The target is the Acb2/Tad1 hairpin domain-containing protein.

Target sequence: MDNQHRKVSGYRELNQDEIDLMNRIKAKGAELLQLQAELEQALMQQVRIKAANALENTSDHAEYERFCSAEPLRWASIGKTDIQTGLMALVRAVAQPAGV

Starting minibinder sequence: NDEGVKPTEAEYAAMEKNPSVLGHIMKFFVSRKSLRPWLIPILERVGRNTDSPVIKAVVEAQLEEVRKRVAEDAQ

Modelled complex:
């Protein structure tokens, strides 16, 4: 009954190298999520500038339309979710929990 | 008096959800000096009713510019 992969509650003990790697993964993930938040802030600032400029002339209105059509904030939001999902997958690859 | 200038309820709903629609309607009103004062209540309503952070930011930026132009037109 007792083996390394059938611990009580499905826990597997991690060695120190695995713990360190998991902490490094989480730290890099936090850095990447912070960069994503900075991207969202930059894009929000860009939309404010382009919206104001769109009132000035046809060329600036066309840039506003290009920006809106590209939907950069929607893609940034997708990126946030994909980063979070990828981080969960990497943590799971290190932890290797029991269970199907 | 001003019924032909006011956006319809369908147009308000579209502006509240689609920044391209908002941009087209604003371009129409801003290009006509006599219509510019009406942009302020239109933008205020869109900003008040939208759930979109993007549209709130657009409305805030455009209100700032429209209010400047209306004040300049009045001097």
């Amino acid at each position: 009954m007792d083996n390394q992969h059938r611990k009580v509650s499905g826990y597997r003990e991690l060695n120190q190298d695995e713990i360190d790697l998991m902490n490094r993964i989480k730290a890099k993930g936090a850095e990447l999520l912070q960069l994503q938040a900075e991207l969202e802030q930059a894009l929000m600032q860009q939309v404010r500038i382009k919206a104001a400029n769109a009132l000035e002339n046809t060329s600036d209105h066309a840039e506003y339309e290009r920006f809106c059509s590209a939907e950069p904030l929607r893609w940034a939001s997708i990126g946030k979710t994909d980063i979070q999902t990828g981080l969960m997958a990497l943590v799971r690859a290190v932890a290797q929990p029991a269970g199907v | 008096n001003d019924e032909g200038v006011k956006p319809t309820e369908a147009e308000y709903a579209a502006m509240e959800k689609n920044p391209s629609v908002l941009g087209h309607i604003m371009k129409f009103f801003v290009s006509r000096k006599s219509l510019r004062p009406w942009l302020i209540p239109i933008l205020e309503r869109v900003g008040r009713n939208t759930d979109s952070p993007v549209i709130k930011a657009v409305v805030e930026a455009q209100l700032e510019e429209v209010r400047k132009r209306v004040a300049e037109d009045a001097q």

All structures and binding effects described here are computed rather than measured.

When V30Y is applied to the starting design, binding is predicted to strengthen greatly. Val30, on binder helix 2, rests against target Leu55, and tyrosine keeps that contact. Its larger ring may cover the leucine more fully, apparently outweighing the loss of binder Glu65's contact with Leu55 and of binder Arg69's hydrogen bond to the Leu55 backbone. This variant becomes the working design.

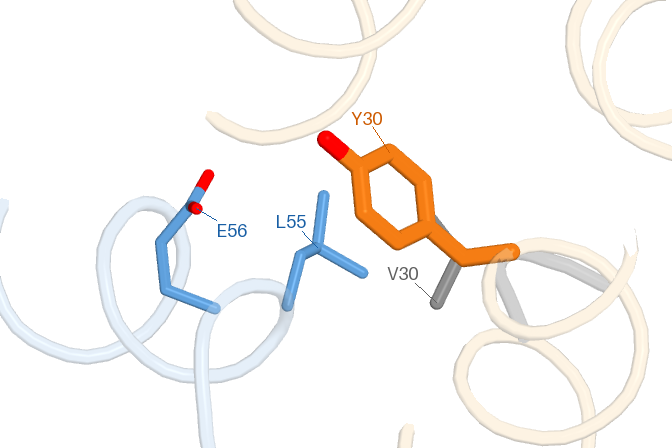
V30Y beside target Leu55 and Glu56, with the old side chain in gray, the new one in orange and target residues in blue. Here and below, any dashes link polar atoms that lie close in one sampled model; the text goes by what most predictions agree on, which may be fewer bonds.

The second trial examines Y30I+V54I, and the prediction is much weaker binding. Binder Tyr30 meets target Leu55, while Val54, on binder helix 4, meets target Leu73. The variant cannot be placed reliably on the target, so its contacts are unknown. Losing the aromatic ring is a plausible cause, but the mutations are not separated.

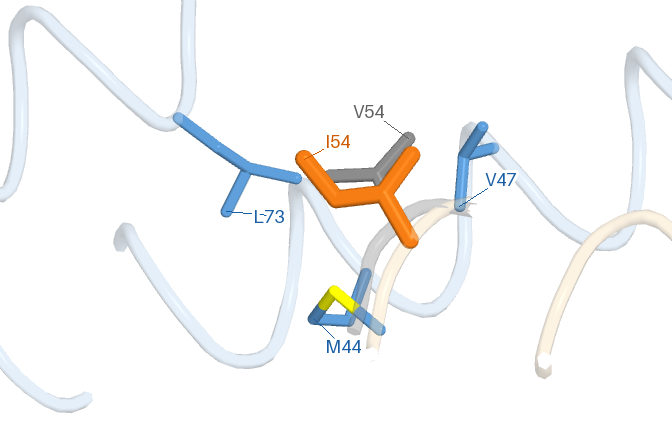
V54I with target Met44, Val47 and Leu73.

As a result of S20D, predicted affinity falls sharply. Ser20, on binder helix 2, forms a hydrogen bond with target Glu65. Aspartate would put a negative charge beside that carboxylate, and repulsion may be why no dependable complex emerges.

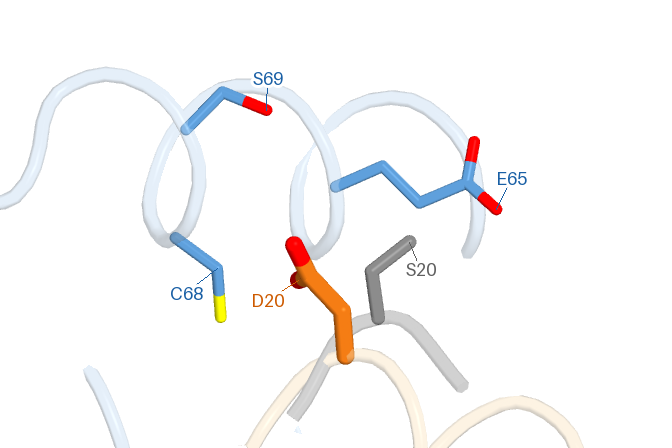
S20D with target Glu65, Cys68 and Ser69.

What S20V does is improve predicted binding. The binder gives up the serine's hydrogen bond to target Glu65 and gains a nonpolar contact with target Cys68. A hydrogen bond that must compete with water often contributes little, which may make the exchange worthwhile. S20V joins V30Y in the working design.

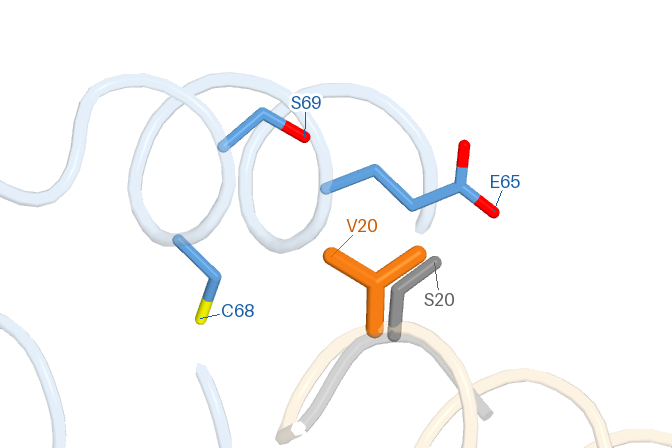
S20V with target Glu65, Cys68 and Ser69.

When V58L is introduced, binding is expected to weaken markedly. Val58, on binder helix 4, sits against target Ala51 and Tyr64. The leucine variant has no well-defined bound arrangement, which suggests that this space cannot take a longer side chain. Valine is retained.

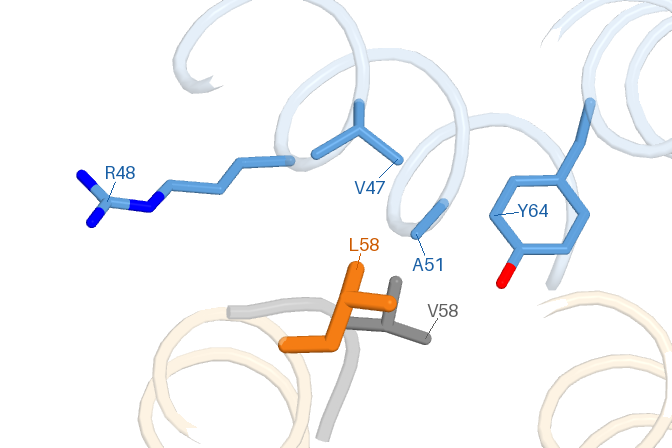
V58L among target Val47, Arg48, Ala51 and Tyr64.

The sixth trial examines V20L, and the prediction is essentially unchanged binding. Leucine preserves the valine's contact with target Cys68 and also reaches target Glu65. The position seems to tolerate the extra length without profiting from it, and the working design keeps Val20.

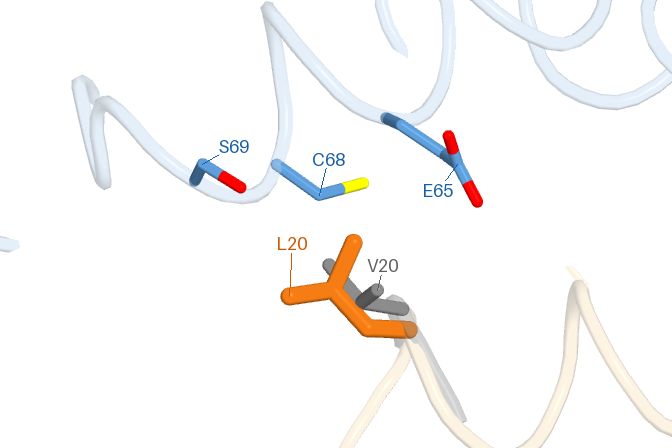
V20L with target Glu65, Cys68 and Ser69.

As a result of G23A, modelled affinity declines. Gly23, on binder helix 2, only grazes target His61 and Tyr64. Alanine makes fuller contact with Tyr64, but the hydrogen bond from the backbone of binder Pro19 to that tyrosine disappears. Even a methyl group may be enough to disturb this close approach, and glycine stays.

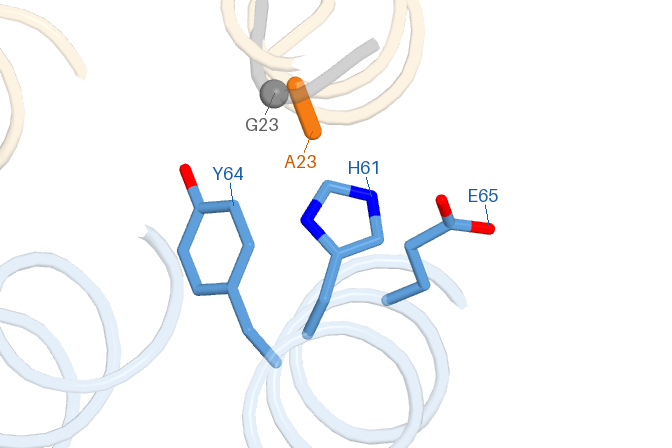
G23A with target His61, Tyr64 and Glu65.

The effect of P19W+R69H is to reduce predicted binding severely. Binder Pro19 lies against target Cys68 and hydrogen-bonds through its backbone to target Tyr64, while Arg69, on binder helix 4, forms a salt bridge with target Glu56. Tryptophan could crowd the first site, and the shorter, mostly neutral histidine is unlikely to maintain the bridge. Without a trustworthy model of the complex, both explanations remain conjecture.

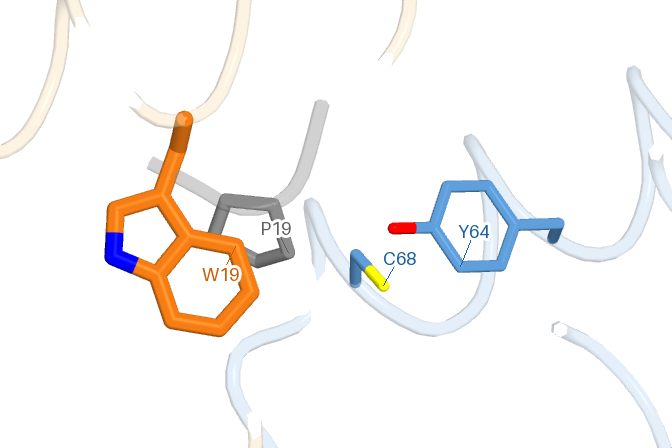
P19W near target Tyr64 and Cys68, with the variant superimposed on the working design's pose.

When P19Y is applied alone, binding is predicted to weaken greatly. The binder's placement becomes uncertain even with its Arg69 intact, so an aromatic residue at position 19 is damaging by itself. Proline's compact, rigid ring probably fits against target Cys68 while orienting the binder backbone toward target Tyr64.

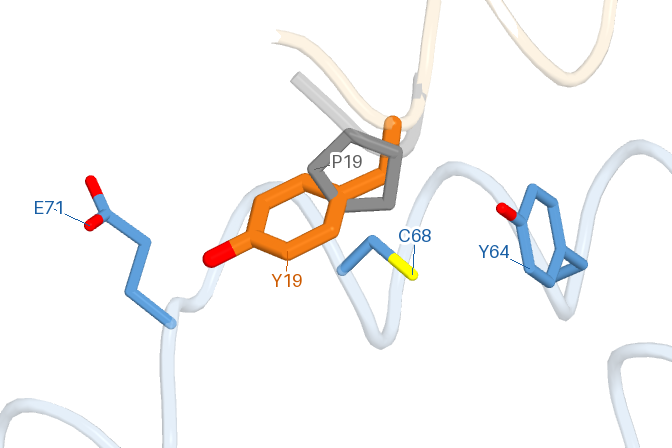
P19Y with target Tyr64, Cys68 and Glu71.

The tenth trial examines K27L, and computed binding stays about the same. Lys27, on binder helix 2, leans on target His61, as does the leucine that replaces it. The contact therefore seems to depend more on the hydrocarbon portion of lysine than on its charge. The working design retains Lys27.

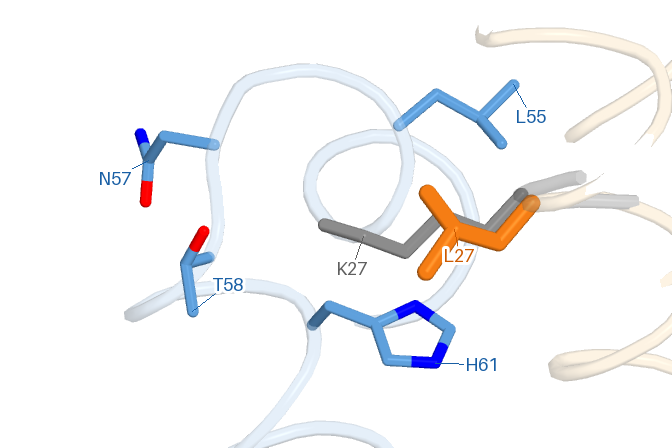
K27L with target Leu55, Asn57, Thr58 and His61.

As a result of V20T, affinity is expected to drop. Threonine has nearly the shape of valine, with a hydroxyl in place of a methyl group, yet it keeps only marginal contact with target Cys68. The comparison suggests that nonpolar character matters at binder position 20, where valine remains.

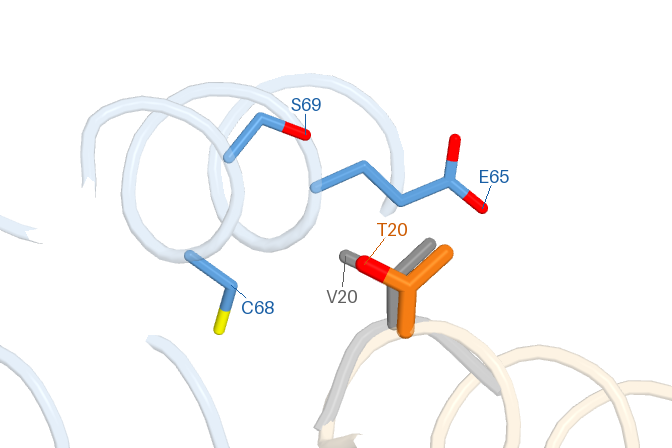
V20T with target Glu65, Cys68 and Ser69.

What V58M+A61Y does is lower predicted binding steeply. On binder helix 4, Val58 contacts target Ala51 and Tyr64, and Ala61 contacts target Arg48. Both replacements are larger, and no credible binding mode is found. Added bulk may hold the helix away from the target, consistent with V58L, although each mutation's share is unknown.

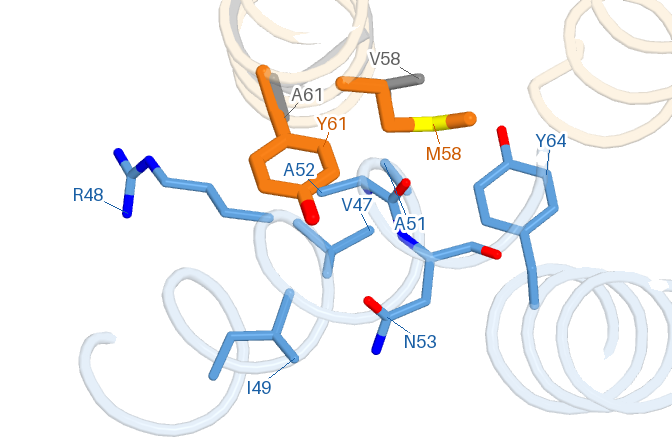
V58M+A61Y superimposed on the working design's pose, near target Arg48, Ala51, Ala52 and Tyr64.

When V20Y+K27T is applied, binding is expected to be far weaker. Binder Tyr20 lies against target Glu65 and loses the valine's contact with target Cys68. Binder Thr27 forms a hydrogen bond to target His61 in place of the lysine's packing. Either exchange could be responsible, and the new hydrogen bond evidently does not rescue the pair.

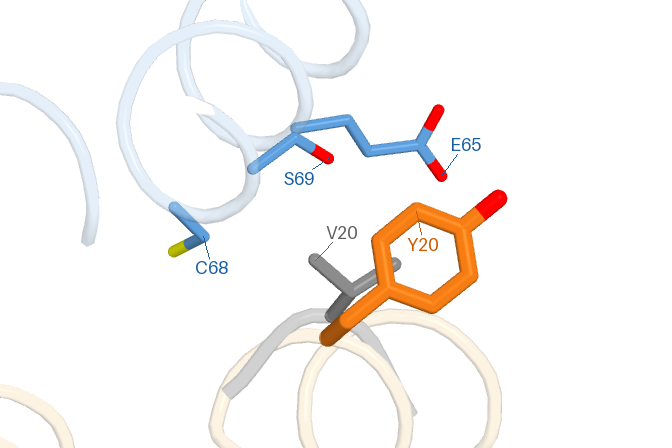
V20Y with target Glu65, Cys68 and Ser69.

The fourteenth trial examines V54F+A61W, and the prediction is a large loss of binding. Binder Val54 and Ala61 present small side chains to target Leu73 and Arg48, respectively. With aromatic rings at both positions, the bound geometry is unresolved. Crowding along binder helix 4 is again a likely reason, though it cannot be assigned to either site.

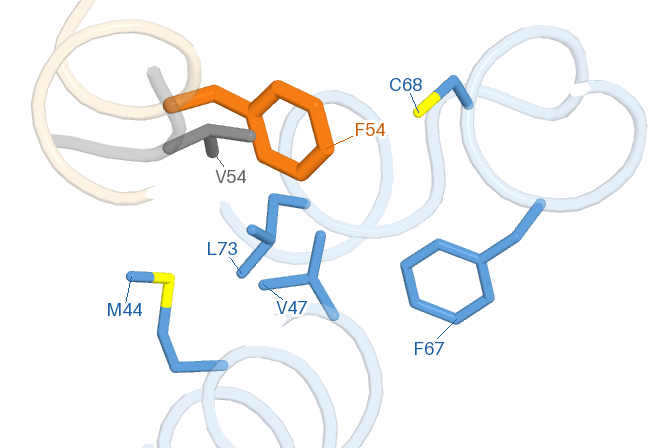
V54F among target Met44, Val47, Phe67, Cys68 and Leu73.

As a result of H24R+M26A, predicted affinity rises. On binder helix 2, His24 forms a hydrogen bond to target Glu65, whereas Arg24 lies along that glutamate and makes a salt bridge with it. Shortening binder Met26 to alanine removes most of its contact with target Leu55. The new charge pair is a plausible source of the gain, but neither mutation is tested alone. Both enter the working design.

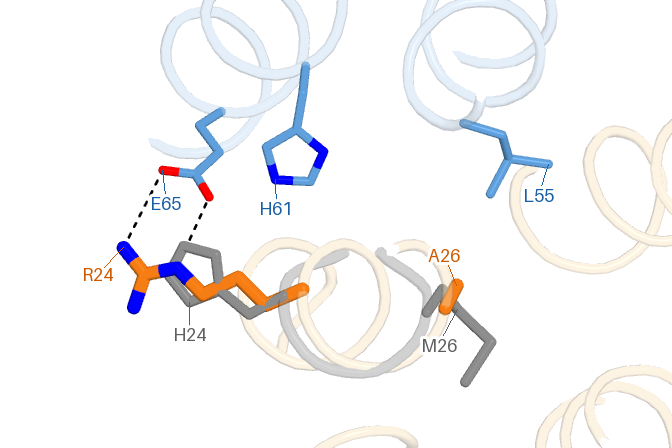
H24R+M26A with target Leu55, His61 and Glu65.

The effect of V20I+A61L is to weaken modelled binding substantially. Binder Val20 now rests against target Glu65, and isoleucine extends that contact to target Cys68 and Ser69. Binder Leu61 touches target Arg48, as the alanine does. These contacts do not explain the loss, and the pair is not carried forward.

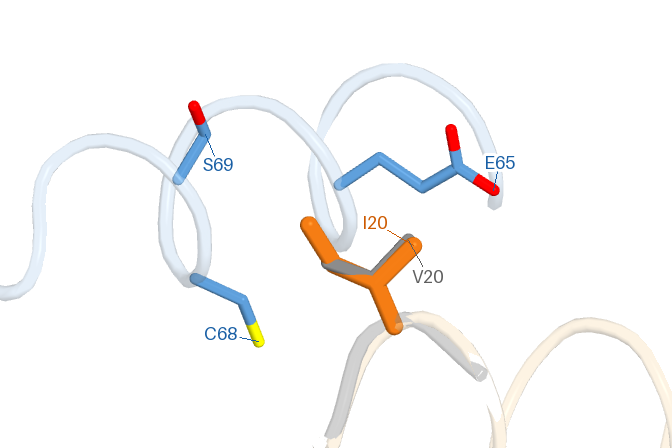
V20I with target Glu65, Cys68 and Ser69.

The best design overall is S20V+H24R+M26A+V30Y, which has a confidently modelled interface and is predicted to bind far better than the starting design.

Final sequence: NDEGVKPTEAEYAAMEKNPVVLGRIAKFFYSRKSLRPWLIPILERVGRNTDSPVIKAVVEAQLEEVRKRVAEDAQ

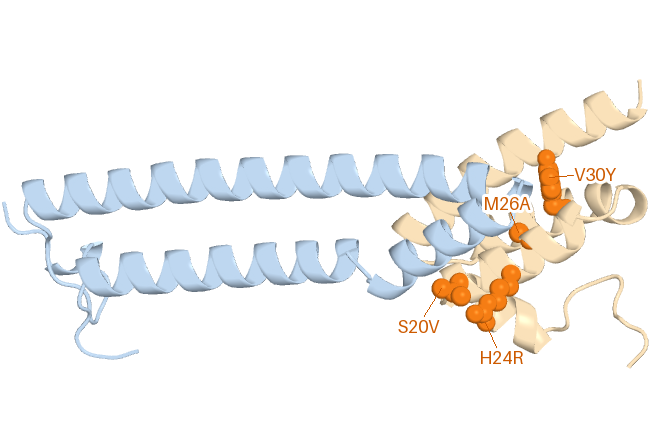
The final complex, with the target in pale blue, the binder in pale orange and the side chains that differ from the start as orange spheres.

For this target, the predictions favor an interface carried by binder helices 2 and 4. On helix 2, the clearest preference is for tyrosine at position 30, which in the final model contacts target Leu55 and Glu56 and hydrogen-bonds to the latter. Binder Pro19 and Gly23 suit the close approach to target Tyr64. Binder position 20 does best with a modest nonpolar side chain, valine or leucine, and position 27 accepts lysine or leucine against target His61. Binder Arg24, favored in combination with Ala26, supplies a positive partner for target Glu65.

On helix 4, the predictions favor keeping side chains compact: binder Val54 against target Leu73, binder Ala57 and Ala61 against target Arg48, and binder Val58 against target Ala51 and Tyr64. Binder Gln62 adds a hydrogen bond to the backbone of target Ala51. Within the binder, the predictions argue against an acidic or small polar residue at position 20, an aromatic ring at 19, even alanine at 23, and leucine at 58. Extra bulk at 54 or 61 also appears unfavorable, although that evidence comes only from paired mutations.